Engineer: The target is a carrier domain-containing protein from Coriobacteriales: MDKNELLATLAGLAKEAYKTDADITPDTTFDELGKGSMKMIALTSMIENELDAEVTVSEIMNMKTFGELVDRVAEEVEE

The starting antibody Fv, with its heavy chain (HC) and light chain (LC) each numbered sequentially, is: VH: EVQLVESGGGLVQPGGSLRLSCAASGFTFSSPITHWVRQAPGKGLEWVARINTYGGTTRYADSVKGRFTISADTSKNTAYLQMNSLRAEDTAVYYCAKLVLTYRSYFHYVWGQGTLVTVSS VL: DIQMTQSPSSLSASVGDRVTITCRASQDTNGDGIFSLAWYQQKPGKAPKLLIYWLDNLQSGVPSRFSGSGSGTDFTLTISSLQPEDFATYYCQQRWNFRYTFGQGTKVEIK

Here is the predicted structure of the unmutated complex.
């Protein structure tokens, strides 16, 4: 899986977690998506389930953009 | 059209081996994870194994650990289940399942039609 | 491992009935695992069909009479008005510690 495939997968998971039809790109901010704790929990659970990557809600709350999440997950799955 | 096709099932004696294949096609992107799930005749569903092709990690149900090995060939979009030391209780229809992404970024889980493994004297 | 126990194991119902199936997890997966809960329908001789994923999300093409809910250890599949094509066996599934567990199934039969 290359980084473009990882981005597409994560964007799809985020669309489902945030229940949005909006395009999600690396420049999309978490402020734009919303900071509801249940949606962040859903997203982290989906990432663990579908990518075997452990990313916490606390980590996401410290991120500004979706691209930061993509980079963090890429590091986790490449270890 | 997204499809998963299992193959390699058949009749085998206890202690024998079989290798199942799960060939995937018709998707734009997929989750790197493929599952095997089995169903004994007249019984419920039992998860068997999964592989993550992004990093190569595998997980197994306790009932098959040490006897079954899941693997994948990403160039062929195919996952495999090598089943060794087969027992009568391994008799089941074996399904593979995968989360796939089609055009317009819609995810859905796809299941194959299953392949029957019968372990009997 | 998480054990998933469905209630009831079987039921008989008439077309038009409201049907409720419960799935109980042996451990509280609140937080990390709650959104891995799924419901499947299976008819004899067919592969399972996903109805609901991530607790309460309806799979494309599944009628709106199906709904999911739950929290903590208790999860529910509801069929608001049972139709002839809904007579089948239903399974819940959850993930915990990268392992997956199905419930034992609930058979819904015509009365």
């Amino acid at each position: 899986m290359d980084k473009n495939e990882l981005l597409a997968t994560l964007a799809g998971l985020a669309k489902e977690a945030y229940k949005t039809d909006a395009d999600i790109t690396p420049d999309t901010t978490f402020d734009e998506l919303g900071k509801g704790s249940m949606k962040m929990i859903a997203l982290t659970s989906m990432i663990e389930n579908e990518l075997d990557a452990e990313v916490t809600v606390s980590e996401i709350m410290n991120m500004k953009t979706f691209g930061e999440l993509v980079d963090r997950v890429a590091e986790e799955v490449e270890e | 059209e997204v499809q998963l096709v299992e193959s390699g099932g058949g009749l085998v004696q206890p202690g024998g081996s079989l290798r199942l294949s799960c060939a995937a096609s018709g998707f734009t992107f997929s989750s790197p994870i493929t599952h095997w799930v089995r169903q004994a005749p007249g019984k419920g569903l039992e998860w068997v194994a999964r592989i993550n092709t992004y990093g190569g990690t595998t997980r197994y149900a306790d009932s098959v650990k040490g006897r079954f090995t899941i693997s994948a060939d990403t160039s062929k979009n195919t996952a495999y289940l090598q089943m060794n030391s087969l027992r009568a209780e391994d008799t089941a229809v074996y399904y593979c399942a995968k989360l796939v992404l089609t055009y317009r970024s819609y995810f859905h889980y796809v299941w194959g039609q299953g392949t029957l493994v019968t372990v009997s004297s | 491992d998480i054990q998933m126990t469905q209630s009831p194991s079987s039921l008989s119902a008439s077309v038009g009935d409201r049907v409720t199936i419960t799935c109980r997890a042996s451990q509280d997966t609140n937080g990390d695992g709650i959104f891995s809960l799924a419901w499947y329908q299976q008819k004899p001789g067919k592969a399972p069909k996903l109805l609901i994923y991530w607790l309460d999300n309806l799979q494309s093409g599944v009628p709106s009479r199906f709904s999911g809910s739950g929290s903590g250890t208790d999860f529910t599949l509801t069929i608001s008005s049972l139709q002839p094509e809904d007579f089948a066996t239903y399974y819940c599934q959850q993930r915990w510690n990268f392992r997956y567990t199905f419930g034992q199934g609930t058979k819904v039969e015509i009365k």

Analyst: Every structure and binding effect we discuss is a computational prediction rather than a measurement.

Engineer: The first step is HC Gly55Ala/Leu99Ile, in CDR-H2 and CDR-H3. What happens?

Analyst: The predicted effect is negative. One swap adds a methyl group and the other moves a branch closer to the backbone, but neither this variant nor the start has a reliable placement on the target, so contacts cannot explain the loss. The start remains the working design.

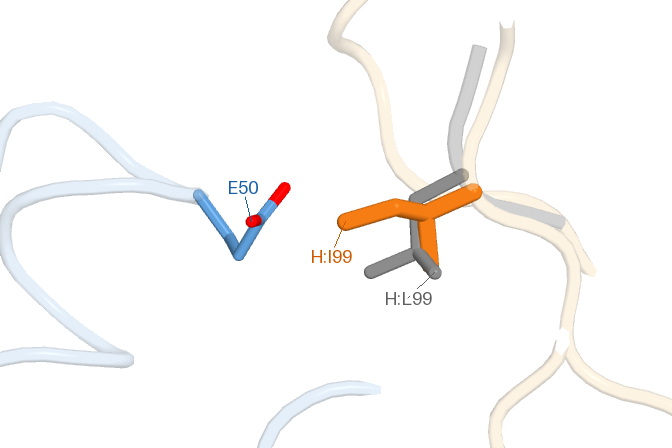
HC Leu99Ile is shown with target Glu50, the old side chain in gray, the new one in orange and the target in blue. The close-ups each come from a single predicted structure, whose polar contacts are dashed; the text counts only contacts that most of the models share.

Engineer: What about HC Tyr54Phe/Phe107Val, in the same two loops?

Analyst: Predicted binding is about the same. Removing a hydroxyl at one site and an aromatic ring at the other leaves the antibody's placement uncertain, and neither swap is kept.

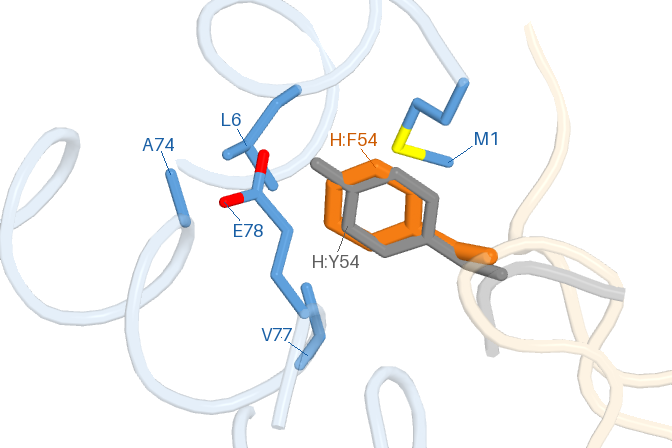
HC Tyr54Phe appears with target Met1, Leu6, Ala74, Val77 and Glu78.

Engineer: And HC Ile33Gln/LC Tyr53Ser, in CDR-H1 and the light-chain framework?

Analyst: That pair is predicted to boost binding and becomes the working design. A credible complex now emerges. HC Gln33 rests against target Glu50 and hydrogen-bonds to the backbone of target Asn49 and Glu50, which an isoleucine side chain cannot do. LC Ser53 hydrogen-bonds to target Glu16. Both find polar partners, though this step cannot divide the credit.

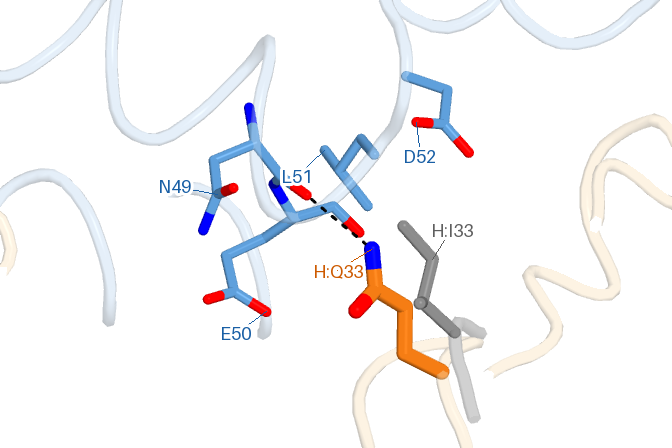
HC Ile33Gln is drawn with target Asn49, Glu50, Leu51 and Asp52.

Engineer: How does LC Phe98Ile, in CDR-L3, compare with that?

Analyst: The predicted effect is neutral, so the swap is left out. The phenylalanine only grazes target Glu48 and Asp52, and isoleucine makes no lasting contact, which suggests a peripheral position. Elsewhere, HC Arg104 gains a salt bridge to target Asp23, while HC Asn52 loses its packing against target Asp52.

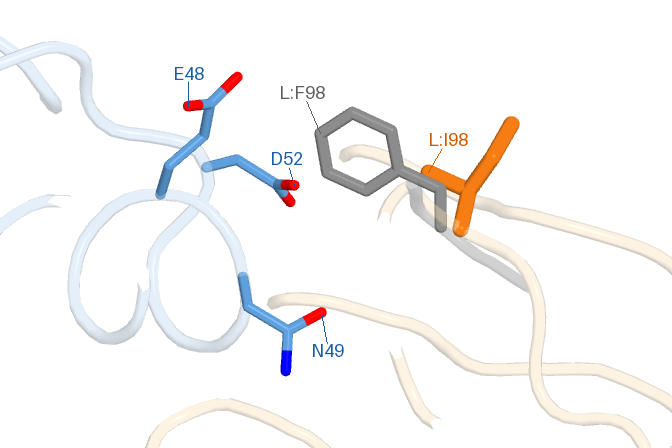
LC Phe98Ile is shown with target Glu48, Asn49 and Asp52.

Engineer: What does HC Phe107Thr do in CDR-H3?

Analyst: It is predicted to diminish binding. Phenylalanine lies against Gly12 and Leu13 on a target helix, whereas threonine instead touches and hydrogen-bonds to target Glu16. HC Leu101 also shifts from target Ala8 to Thr9. The new bond probably fails to compensate for uncovering a nonpolar patch, and phenylalanine stays.

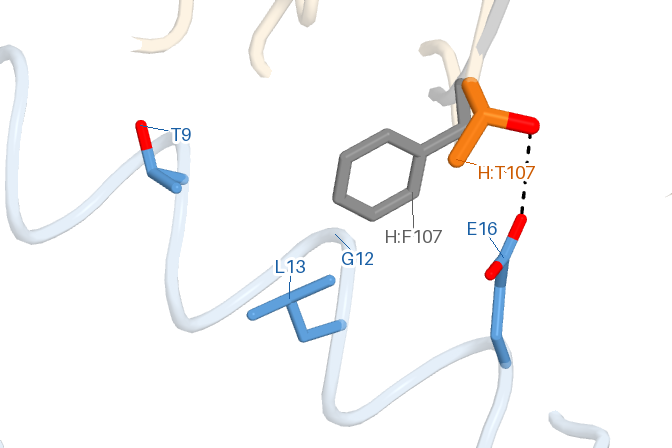
HC Phe107Thr appears with target Thr9, Gly12, Leu13 and Glu16.

Engineer: Next is LC Tyr100Phe, in CDR-L3. What is the result?

Analyst: A large predicted loss, so tyrosine is retained. Only a hydroxyl is removed, yet the complex can no longer be modelled with confidence. The tyrosine merely brushes target Asn49, so its target contacts do not explain an effect this size.

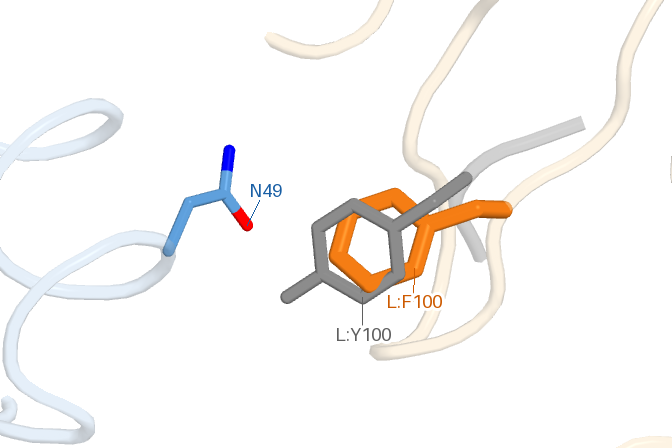
LC Tyr100Phe is drawn with target Asn49.

Engineer: How about HC Pro32Thr/Arg50Tyr, in CDR-H1 and CDR-H2?

Analyst: Predicted binding hardly changes, and the working design stands. HC Arg50's salt bridge to target Asp52 gives way to a hydrogen bond and packing from tyrosine, while HC Gln33 and Thr57 gain contacts with that aspartate. However, HC Thr32 only skims target Leu51, where proline sits snugly, and HC Phe29 loses target Asn4, Glu5 and Ala8. These changes may cancel out.

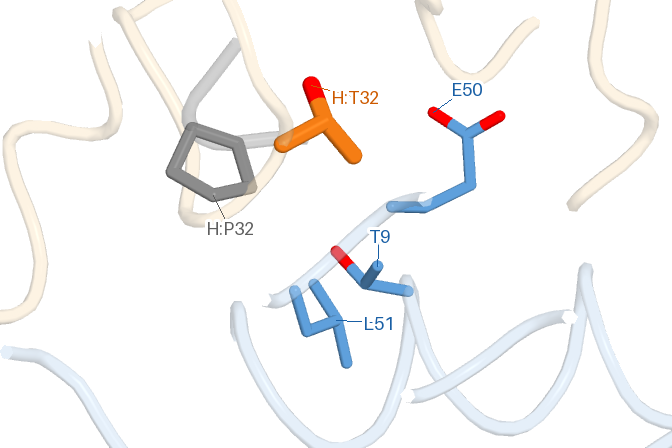
HC Pro32Thr is shown with target Thr9, Glu50 and Leu51.

Engineer: What comes of LC Ser53Lys, in the framework?

Analyst: Predicted binding is stronger, and lysine joins the working design. Serine's hydrogen bond to target Glu16 becomes a salt bridge, so a long, positive side chain appears to suit that acidic spot. There are also new contacts from HC Leu99 to target Glu50, LC Trp54 to target Leu13 and the LC Asp32 backbone to target Ser45. In exchange, HC Phe29 leaves target Asn4, and HC Asn52 loses its hydrogen bond to the backbone of target Glu50.

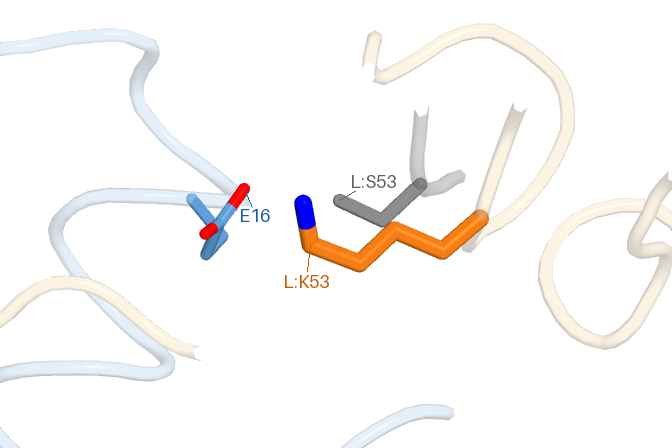
LC Ser53Lys appears with target Glu16.

Engineer: And HC Ser105Asn, in CDR-H3?

Analyst: By the model, it is about as likely to bind, so serine stays. Both residues make only glancing contact around target Gly12 and Lys15. The HC Arg104 backbone gains a hydrogen bond to target Lys15 and HC Tyr106 settles against target Asp21, without evident benefit.

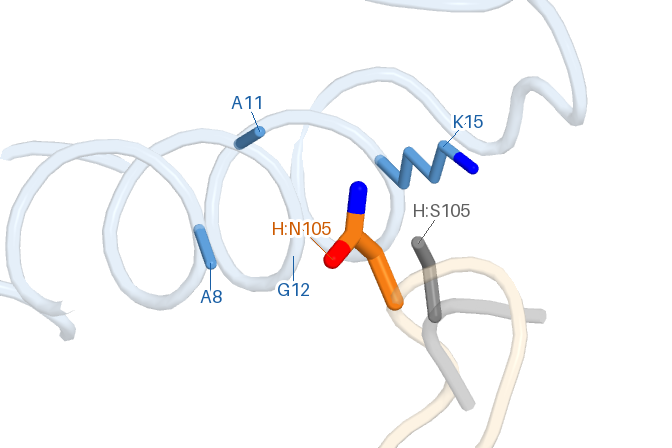
HC Ser105Asn is drawn with target Ala8, Ala11, Gly12 and Lys15.

Engineer: What happens with HC Phe29Leu/Tyr54Arg, in CDR-H1 and CDR-H2?

Analyst: Predicted binding is much weaker, and both swaps are dropped. HC Phe29 lies against target Glu5 and Ala8, and HC Tyr54 against the hydrophobic group of target Met1, Leu51 and Val77. Neither replacement holds a contact, and the antibody shifts, losing other packing at target Ala8, Thr9 and Glu50. Leucine may lack the reach, and charged arginine may suit a greasy patch poorly, but their effects cannot be separated.

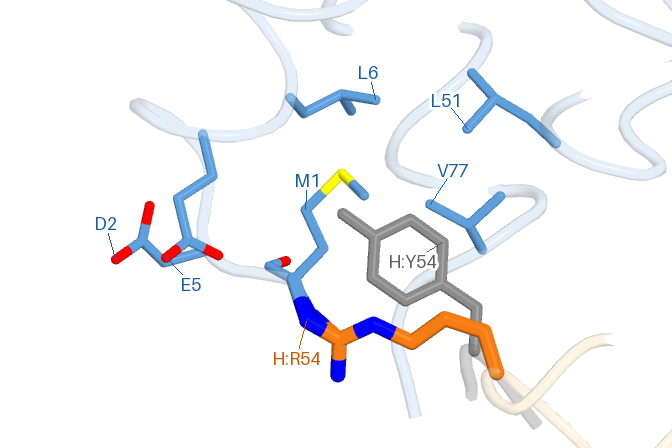
HC Tyr54Arg is shown with target residues including Met1, Leu6, Leu51 and Val77.

Engineer: How does the framework swap LC Lys53Tyr fare?

Analyst: The predicted effect is strongly negative, so lysine remains. Restoring the original tyrosine removes the charge that pairs with target Glu16, and the antibody no longer has a dependable placement. Since both serine and lysine allow one, the bulky, rigid ring may also fit badly here.

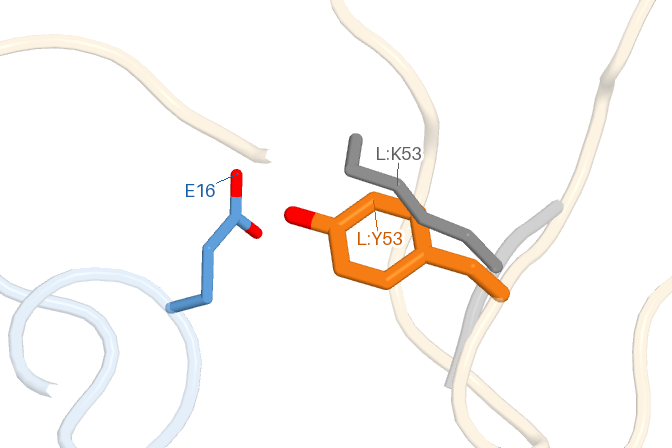
LC Lys53Tyr is laid onto the earlier design's pose, with target Glu16.

Engineer: What about HC Gln33Arg/LC Ser36Gly, in CDR-H1 and CDR-L1?

Analyst: That variant is far less likely to bind, by the model, and is set aside. In the working design, HC Gln33 hydrogen-bonds to target Asp52 and the backbone of target Asn49 while leaning on target Glu50. LC Ser36 lightly touches target Ser45 and Asn49. After the swaps, no trustworthy complex emerges. Arginine could be too long for the site, or glycine could loosen its loop, or both.

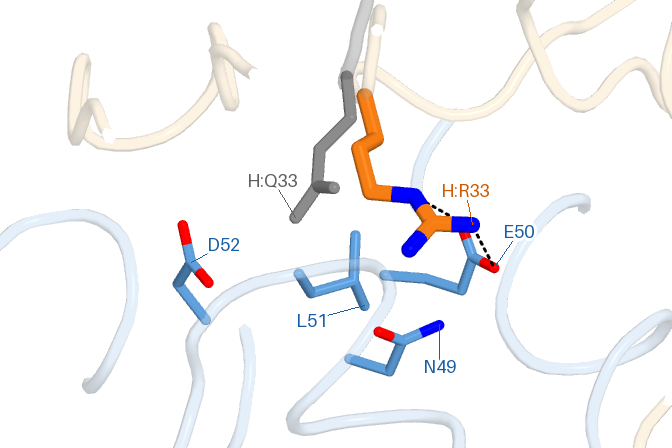
HC Gln33Arg appears with target Asn49, Glu50, Leu51 and Asp52.

Engineer: And HC Phe29Trp/Tyr106His, in CDR-H1 and CDR-H3?

Analyst: This step gives a predicted loss and is not carried forward. Where phenylalanine contacts target Glu5 and Ala8, tryptophan packs against and hydrogen-bonds to target Glu5 and Thr9. Histidine gives up tyrosine's faint contact with target Asp21. HC Phe107 also loses target Thr9, and LC Asn57 loses its hydrogen bond to target Lys19. These losses may outweigh the new bonds, though neither swap can be singled out.

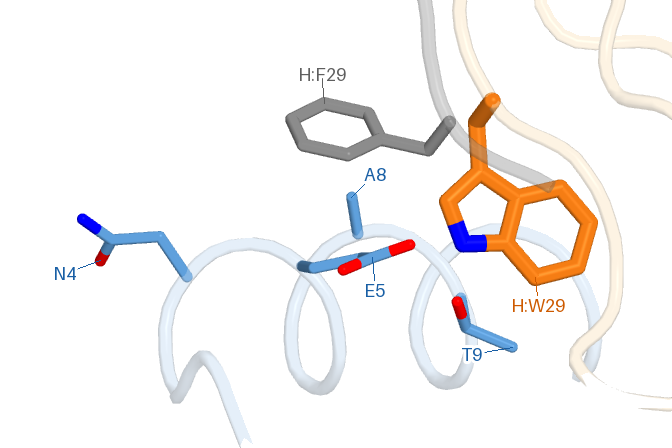
HC Phe29Trp is drawn with target Asn4, Glu5, Ala8 and Thr9.

Engineer: What does HC Gly55Lys/Phe107Leu do, in CDR-H2 and CDR-H3?

Analyst: The predicted effect is positive, and both swaps enter the working design. Lysine reaches target Val77, where glycine has no stable contact, plausibly using the hydrocarbon part of its side chain. Leucine gives up target Thr9 but still covers target Gly12 and Leu13. HC Phe29 regains target Asn4, and the HC Ser30 backbone hydrogen-bonds to target Glu5. The credit belongs to the pair.

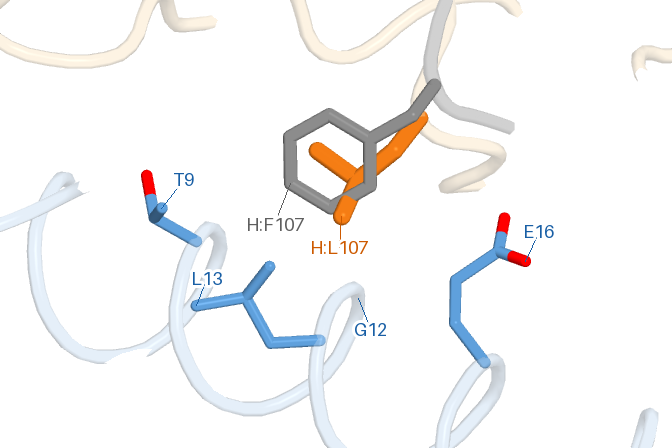
HC Phe107Leu is shown with target Thr9, Gly12, Leu13 and Glu16.

Engineer: What follows from HC Leu107Tyr, at that same CDR-H3 position?

Analyst: It is predicted to diminish binding sharply, so leucine stays. Tyrosine still covers target Gly12 and Leu13 and adds a hydrogen bond to the backbone of target Thr9, while HC Lys55 gains packing against target Asp52. Those contacts do not explain the drop. Since phenylalanine is tolerated and threonine also fares badly, one inference is that a hydroxyl is costly at this nonpolar patch.

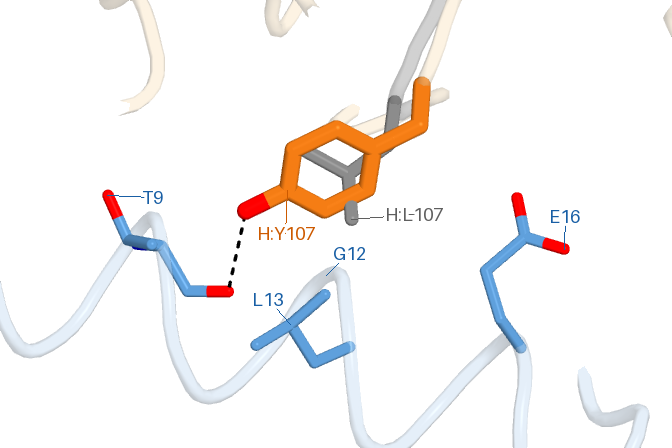
HC Leu107Tyr appears with target Thr9, Gly12, Leu13 and Glu16.

Engineer: How about HC Ser31Thr, in CDR-H1?

Analyst: It brings a predicted gain and is kept. Serine scarcely reaches target Thr9, whereas threonine sits against it, probably because the extra methyl group fills a small gap. This comes despite a lost hydrogen bond between HC Tyr109 and target Glu50.

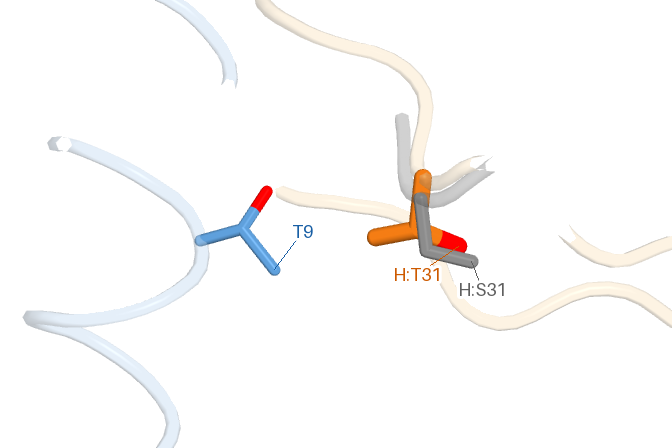
HC Ser31Thr is drawn with target Thr9.

Engineer: And HC Leu107Val/LC Phe35Trp, in CDR-H3 and CDR-L1?

Analyst: Predicted binding is essentially unchanged, and neither swap is adopted. Valine keeps target Gly12 but trades Leu13 for Glu16, while tryptophan keeps target Ile41 and Ala42 but trades Met38 for Ser45. HC Arg104 gains a salt bridge to target Asp23 and a hydrogen bond to the backbone of target Asp21, yet approaches the like charge of target Lys15. The LC Arg95 backbone loses its bond to target Asn49. The exchanges seem to balance.

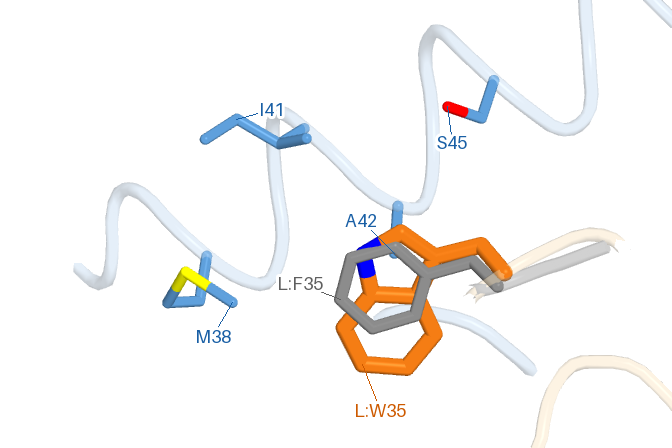
LC Phe35Trp is shown with target Met38, Ile41, Ala42 and Ser45.

Engineer: Which design comes out best overall?

Analyst: The one carrying HC Ser31Thr/Ile33Gln/Gly55Lys/Phe107Leu and LC Tyr53Lys. Its predicted binding is far stronger than the start's, and its interface is modelled with confidence. Its sequence is: VH: EVQLVESGGGLVQPGGSLRLSCAASGFTFSTPQTHWVRQAPGKGLEWVARINTYKGTTRYADSVKGRFTISADTSKNTAYLQMNSLRAEDTAVYYCAKLVLTYRSYLHYVWGQGTLVTVSS VL: DIQMTQSPSSLSASVGDRVTITCRASQDTNGDGIFSLAWYQQKPGKAPKLLIKWLDNLQSGVPSRFSGSGSGTDFTLTISSLQPEDFATYYCQQRWNFRYTFGQGTKVEIK

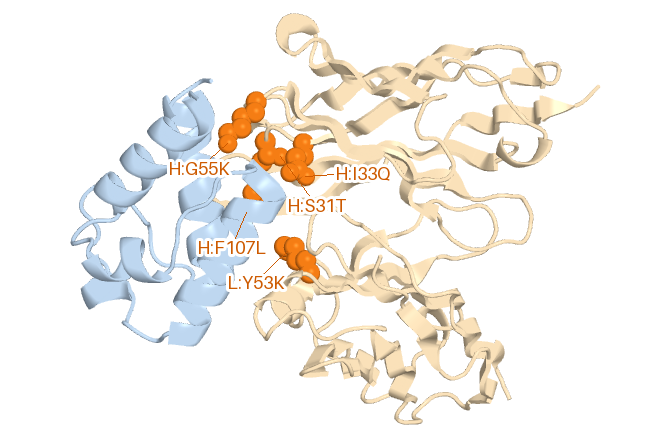
The whole final complex shows the target in pale blue and the binder in pale orange, with side chains that differ from the start as orange spheres.

Engineer: So what does this target want from a binder?

Analyst: The predictions favor positive partners for its acidic residues, most clearly LC Lys53 for target Glu16. In the final model, HC Arg50 also pairs with target Asp52, HC Lys55 with target Glu76 and LC Arg95 with target Glu50, while acidic LC Asp56 meets target Lys19. The amides of HC Gln33 and Asn52 bond to the target backbone around Glu50.

They also favor well-fitted nonpolar contact: leucine at HC 107 over target Gly12 and Leu13, and threonine at HC 31 against target Thr9. Aromatic rings supply much of the remaining packing, with HC Phe29 at target Glu5 and Ala8, HC Tyr54 at target Met1, Leu6, Leu51 and Val77, LC Phe35 around target Ile41, and LC Trp54 at target Leu13 and Met46.

They disfavor threonine or tyrosine at HC 107, tyrosine at LC 53 and removing the hydroxyl of LC Tyr100. Arginine at HC 33 or 54 and replacements for HC Phe29 also look risky, though that evidence comes only from paired swaps. An extra hydrogen bond alone is a poor guide, since several variants gain one while their predicted binding weakens.